Client: My target is a nucleotidyltransferase domain-containing protein from a Chloroflexota bacterium: MKRHLSAIGSGDSGEVTVPVLPTATLQRFRRIFAAYPELNKVVLYGSRATGKAKPRSDIDLATIGIVDDYRLGRLALDLEDMPIPQKCDLTAYESIRYAPFKRHIDNFGITIYERGDLSRFTPSA

The starting binder is a nanobody: QVQLVESGGGLVQAGGSLRLSCAASGYTFSISAMGWFRQAPGKEREGVAAMSSYSDSTLYADSVKGRFTISRDKGKNTVYLQMDSLKPEDTATYYCAALVSRTVRDSVLQWGQGTQVTVSS

Here is the predicted structure of the unmutated complex.
């Protein structure tokens, strides 16, 4: 039974520090993502998010903010051009209609990119 | 979870400078922005400066523009606030904050413990 880890009570308290992707891969992703001003967030899900991935497991990504299928396709092509062996699967979060899939992303998804909302630092403005 | 540790506060005379640091640890790739708030006694906490984790985008309160500069250290999850031309009205507890994505729909400000800055005449 998974214990509630709010207190980080074990000697393995930093378990979430294990990168779900190599640092170089994350940096490349973020550079690509930053070129899409409409892209608000990218969430990693699937086996890499649950800790069950193998080295060659797909990289499953859900986007928030891109509503145009043409723009999503362009992003998918940019990811495909990366010099990595894994396949990137890209899904628009807003297009997901199967509730259990959406709940999986909501509950186990790991944000790997978010366009920083600096307005959160000026609450009266 | 993310932990934030501030340092660099202290006592300085008006016209002087201080540099605040905030080091983030833990699950830091969930941080999308970091910044500084301040709170003087009897006043509401107010935003001072913020910086995106993924770009060079910054935001400053009007009262500090031209005097304060936010920056970050590449390869480390540390942000700095360079405070120049300090005034007595800058006296406050300064809090580091990080915008942390917890789930797809939930992003929250995570707070440090604060560091005191006191500017005397």

Where does it sit?

Consultant: Its CDR1 meets target Arg30 and Ile110, CDR2 reaches target Tyr113 and Leu118, and CDR3 runs past target Lys41 and Arg120. Several binder side chains gather around target Phe121. Numbering is sequential along each chain, without an antibody scheme. All structures and binding outcomes here are computed rather than measured.

Client: What does the first trial, Arg105Thr, do to the binder?

Consultant: Predicted binding is about the same. Arginine hydrogen-bonds to target Tyr93 but lies near the positive target Lys102, while threonine only grazes that tyrosine. Losing a bond and relieving a repulsion may cancel out. The starting design remains the template, the running best on which edits are made.

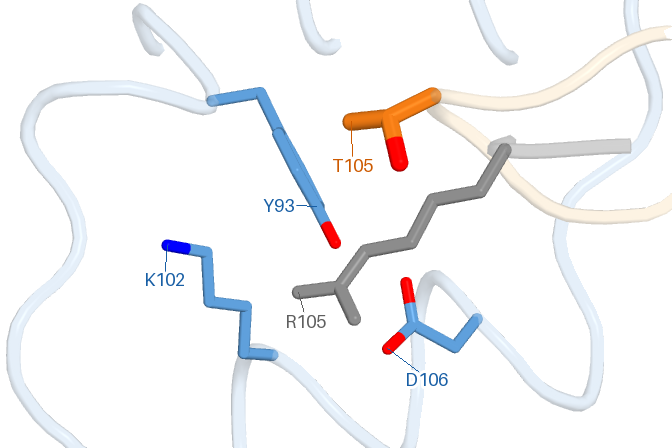
Arg105Thr near target Tyr93 and Lys102, with the old side chain gray, the new one orange and target residues blue. Here and below, any dashes link polar atoms that lie close in one sampled model; only those that persist from model to model count as bonds in the text.

Client: What about Tyr27Leu/Phe29Leu?

Consultant: It comes out about level in the prediction, so the template stays. Binder position 27 loses target Val16 and Ile110. Binder Leu29 keeps target Ile110 and picks up target Val20, but gives up target Arg30 and Ile112. The contacts don't explain why these losses cost so little.

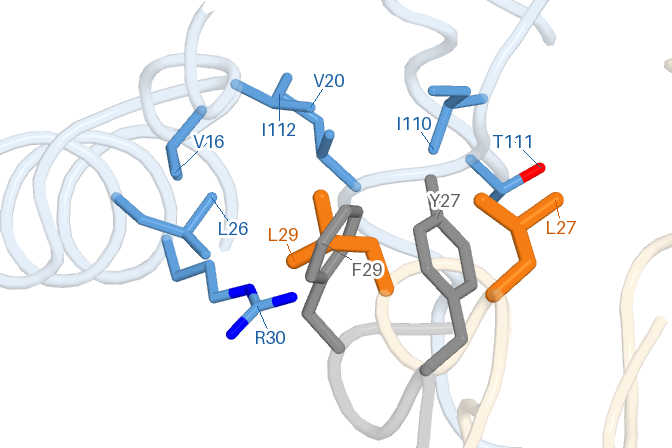
Tyr27Leu/Phe29Leu beside target Val16, Val20, Arg30 and Ile110.

Client: And Tyr54Lys/Ser101Tyr?

Consultant: Predicted binding is weaker. No reliable pose emerges, so the new contacts are unknown. Lysine may be repelled by target Arg30, where the old ring rests, and tyrosine may be too bulky where serine hydrogen-bonds to target Lys41 and Thr111.

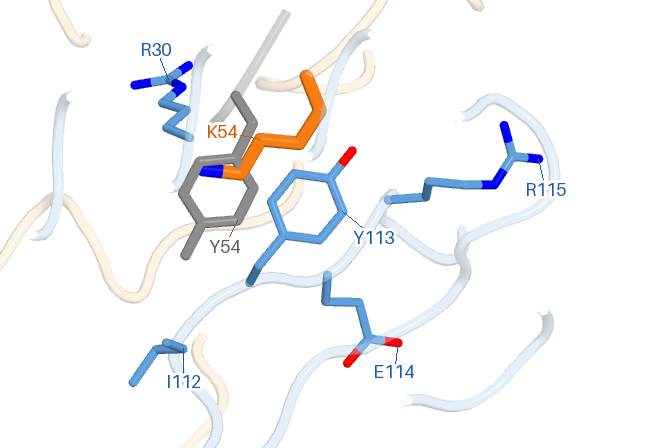
Tyr54Lys beside target Arg30 and Tyr113.

Client: How does Leu99Glu/Ser101Pro fare?

Consultant: It comes out ahead in the prediction and becomes the template. In CDR3, Glu99 preserves leucine's packing against target Asp117, Arg120 and Phe121, adding a salt bridge to that arginine and a hydrogen bond to the aspartate's backbone. Binder Pro101 still rests on target Thr111, without serine's hydrogen bonds. The salt bridge may outweigh repulsion from target Glu114 and Asp117, and proline may stiffen the loop, but neither edit is tested alone.

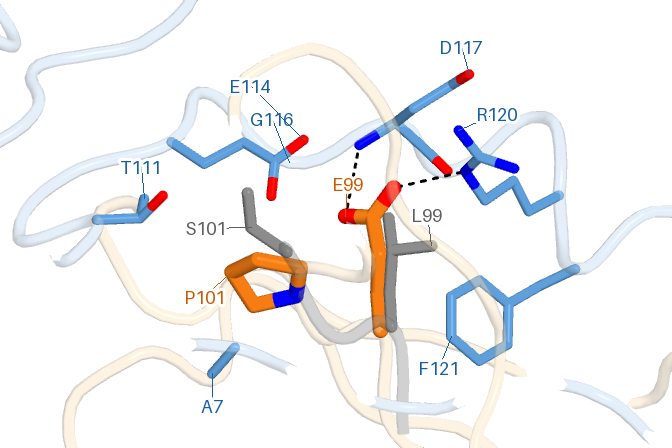
Leu99Glu/Ser101Pro among target Thr111, Asp117, Arg120 and Phe121.

Client: What happens with Ser30Asn?

Consultant: Predicted binding is stronger, and the edit is carried forward. Serine in CDR1 hardly reaches target Thr111, whereas the longer asparagine hydrogen-bonds to its backbone, plausibly anchoring the loop. Elsewhere, binder Tyr54 and Asp106 gain hydrogen bonds to target Arg30 and Lys41 respectively, though binder Glu99 loses its bond to target Asp117.

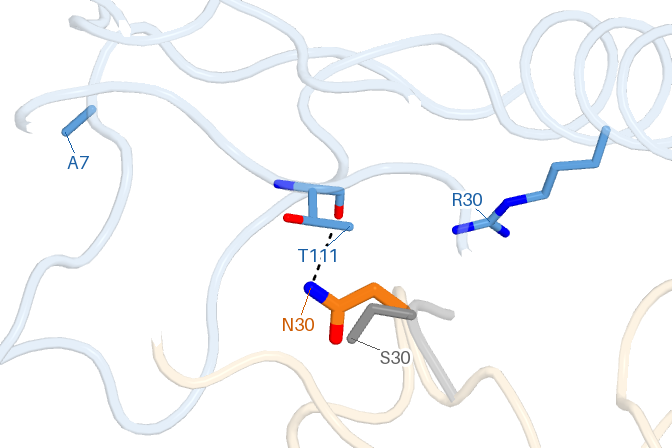
Ser30Asn beside target Arg30 and Thr111.

Client: And Ala33Arg/Leu59Val?

Consultant: That pair falls far behind in the prediction, with no dependable pose. Both original residues touch target Phe121, and the leucine also covers target Leu118 and Thr122. Arginine probably cannot fit in alanine's space, although valine's shorter reach could also matter.

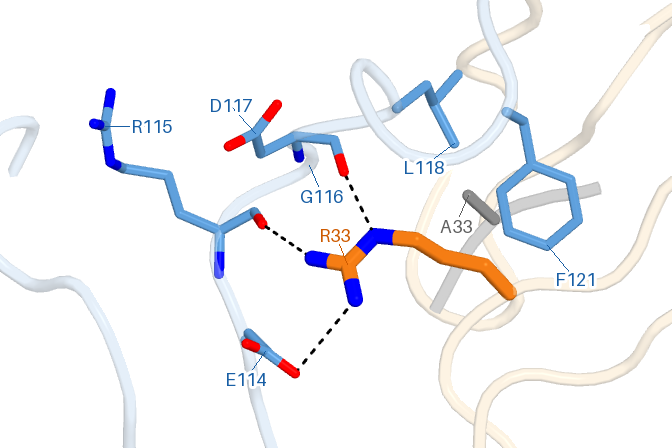
Ala33Arg near target Glu114, Leu118 and Phe121.

Client: What does Phe29Tyr/Ser107Lys do?

Consultant: Predicted binding is far weaker. Binder Tyr29 loses phenylalanine's contacts with target Val20 and Ile110, perhaps because its hydroxyl suits that greasy patch poorly. Binder Lys107 forms a salt bridge with target Glu114, but sacrifices serine's hydrogen bond to target Lys41 and brings positive charge near target Arg120. Binder Asn30 also loses its hydrogen bond. A new salt bridge has to be weighed against what is displaced.

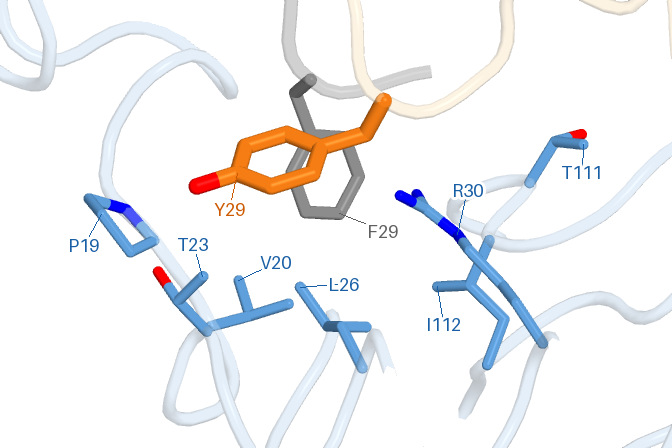
Phe29Tyr among target Val20, Leu26 and Arg30.

Client: How about Tyr54Phe/Ser55Ile?

Consultant: This comes out far ahead in the prediction and is the new template. In CDR2, Phe54 keeps the ring against target Arg30 and Tyr113, without the hydrogen bond to that arginine. Binder Ile55 lies against target Ala34 and Arg115, where serine has no lasting contact, and binder Ser52 gains a hydrogen bond to the backbone of target Gly116. Burying more nonpolar surface is a likely reason, though the two edits' shares are unknown.

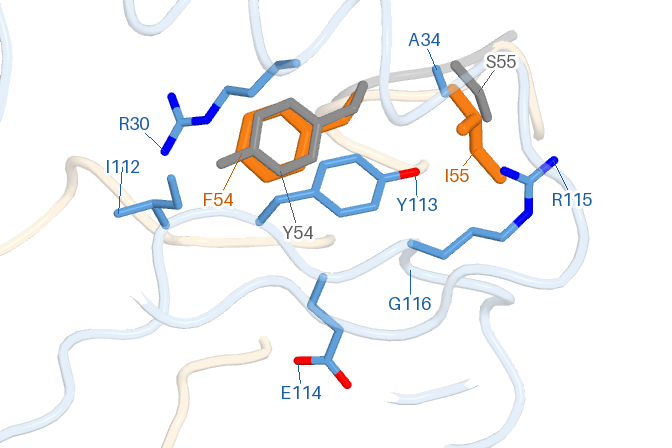
Tyr54Phe/Ser55Ile beside target Arg30, Ala34, Tyr113 and Arg115.

Client: What comes of Ala50Val/Glu99Lys?

Consultant: Much weaker predicted binding. Binder Val50 touches target Leu118 and Phe121, just as alanine does. Binder Lys99 trades the salt bridge with target Arg120 for one with target Glu114, and binder Leu59 slips off target Phe121. The arginine may be the more useful partner, or valine may crowd its neighbours.

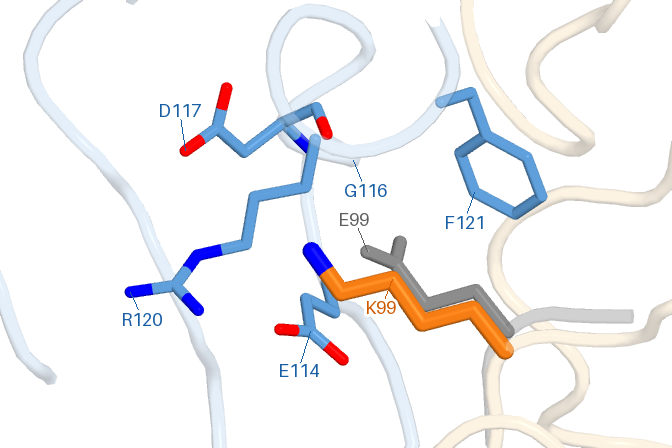
Glu99Lys among target Glu114, Arg120 and Phe121.

Client: And Phe29Glu/Val108Trp?

Consultant: The prediction puts it far behind the template. Binder Glu29 makes a salt bridge with target Arg30 but abandons the ring's packing against target Leu26, Ile110 and Ile112. Binder Trp108 finds no stable partner, where valine only brushes target Arg120. Lost hydrophobic contact may contribute, but the tryptophan cannot be ruled out.

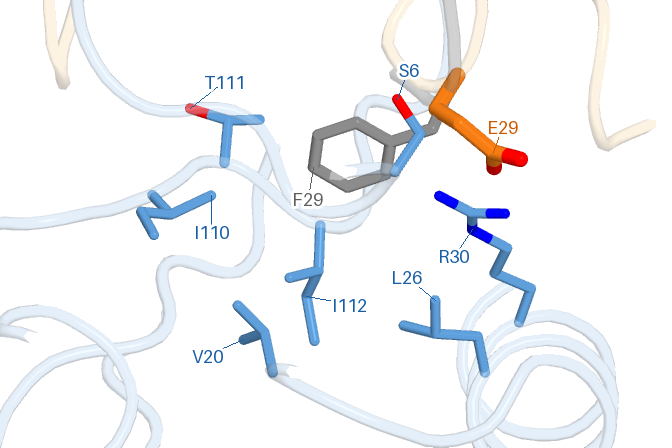
Phe29Glu among target Leu26, Arg30, Ile110 and Ile112.

Client: What about Ser52Gly/Thr103Gln?

Consultant: Binding is predicted to be weaker. Glycine lacks the hydroxyl that bonds to the backbone of target Gly116, and it may loosen CDR2. Binder Gln103 keeps threonine's backbone bond to target Lys41, so the visible loss points toward the glycine without proving it responsible.

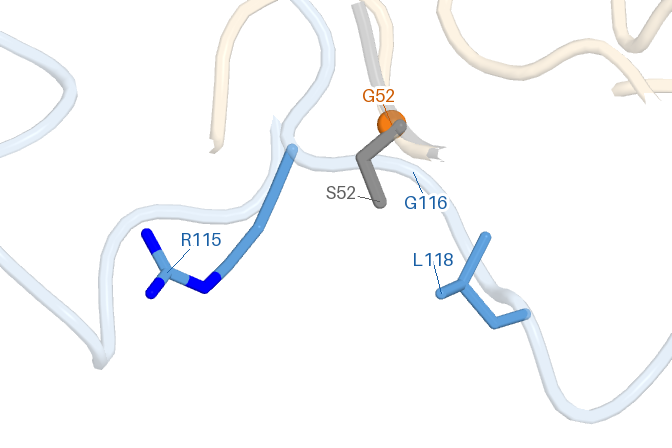
Ser52Gly beside target Arg115, Gly116 and Leu118.

Client: How does Glu99Gly/Arg105Lys compare?

Consultant: It lands far behind in the prediction. Glycine removes the salt bridge to target Arg120 and nearly all contact with target Phe121. Lysine only skims target Tyr93, which arginine leans against. Binder Val104 also loses some packing, suggesting that CDR3 sits less snugly.

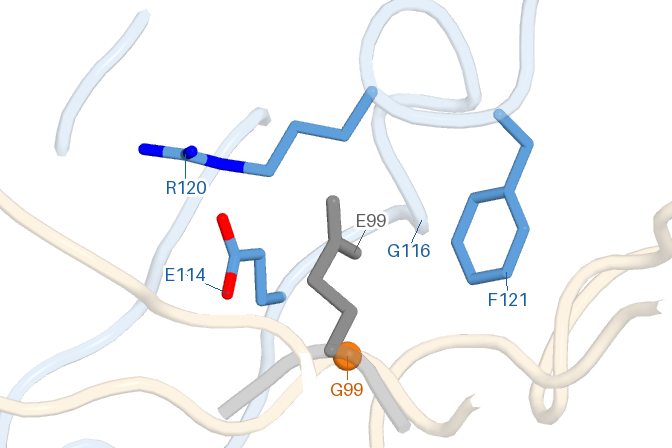
Glu99Gly near target Glu114, Arg120 and Phe121.

Client: And Ala33Pro?

Consultant: Predicted binding is far weaker from this single edit. Alanine sits against target Phe121, but with proline the binder cannot be placed reliably. Its ring may crowd that spot or distort the backbone, as proline lacks an amide hydrogen. Together with the arginine trial, this suggests little tolerance at binder position 33.

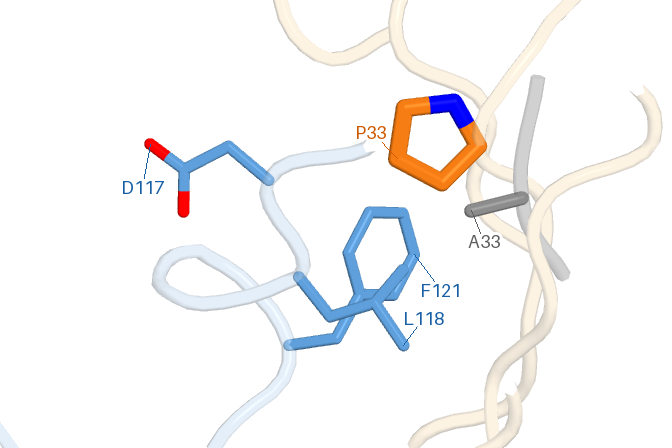
Ala33Pro beside target Asp117, Leu118 and Phe121.

Client: What does Gly35Glu/Phe54Tyr give?

Consultant: It trails far behind in the prediction, and its pose is uncertain. Binder Gly35 lies just within reach of target Phe121, so glutamate might force bulk and charge into a nonpolar space. The tyrosine adds a hydroxyl to the ring by target Arg30, with an effect that can't be separated here.

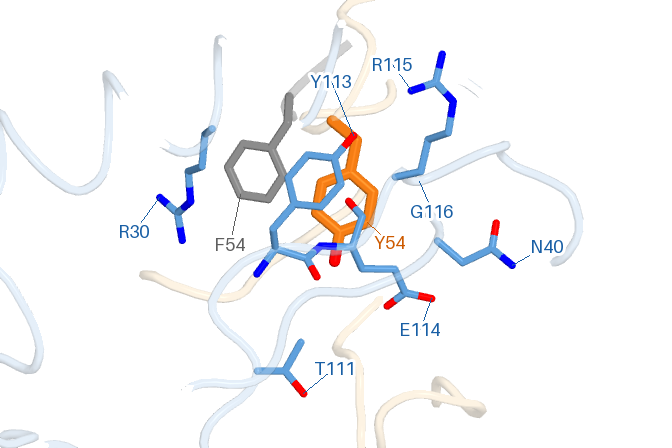
Phe54Tyr, laid onto the template's pose, near target Arg30 and Tyr113.

Client: And Phe54Tyr/Leu109Ile?

Consultant: Predicted binding is weaker, so the template stands. Binder Tyr54 regains its hydrogen bond to target Arg30, and binder Ile109 keeps leucine's contacts with target Arg120 and Phe121. However, binder Leu59 loses target Thr122, and binder Val104 loses target Tyr93. Either edit could be responsible. The smaller setback suggests that Gly35Glu contributes to the previous trial's large one.

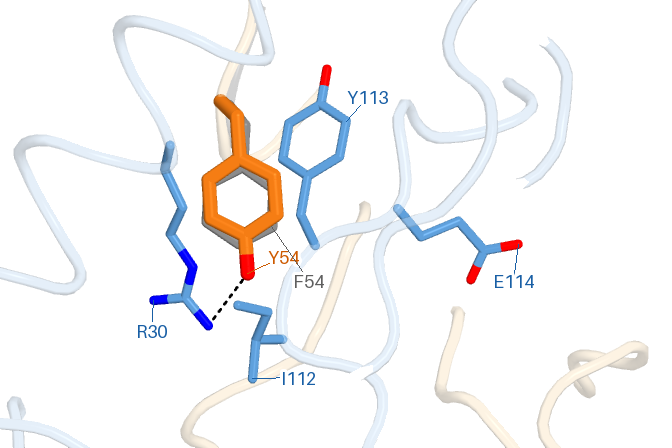
Phe54Tyr beside target Arg30, Tyr113 and Glu114.

Client: Which design is best overall?

Consultant: The one carrying Ser30Asn/Tyr54Phe/Ser55Ile/Leu99Glu/Ser101Pro, with a confidently modelled interface and far stronger predicted binding than the start: QVQLVESGGGLVQAGGSLRLSCAASGYTFNISAMGWFRQAPGKEREGVAAMSSFIDSTLYADSVKGRFTISRDKGKNTVYLQMDSLKPEDTATYYCAAEVPRTVRDSVLQWGQGTQVTVSS

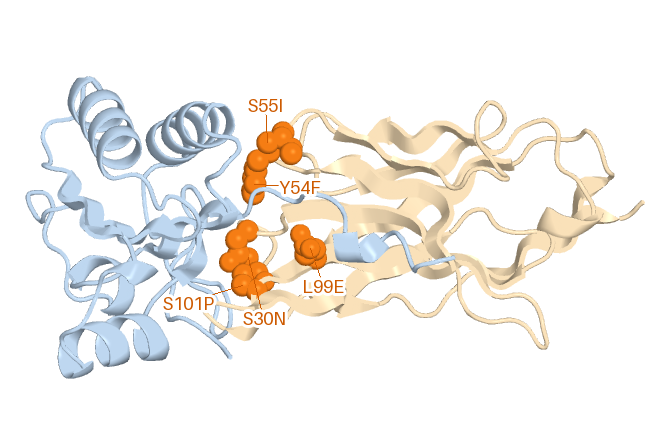
The final complex, with the target pale blue, the binder pale orange and side chains that differ from the start as orange spheres.

Client: So what does this target want from a binder?

Consultant: The predictions favor a close nonpolar fit around target Phe121, supplied by binder Ala33, Phe37, Ala50, Leu59 and Leu109. They also favor hydrophobic side chains at binder positions 54 and 55, and at 29, where phenylalanine or leucine appears to serve.

The favored polar contacts come from binder Asn30 and Ser52, which bond to the target's backbone, and binder Ser107, which links target Lys41 and Glu114. Binder Glu99, introduced alongside Pro101, pairs with target Arg120, while the CDR3 backbone holds target Lys41 and binder Val104 packs nearby. Binder positions 27 and 105 look more forgiving.

Although most evidence comes from paired edits, the predictions argue against proline at binder position 33, large charged residues at 33 or 35, lysine or glycine at 99, and trading established packing or hydrogen bonds for a new salt bridge.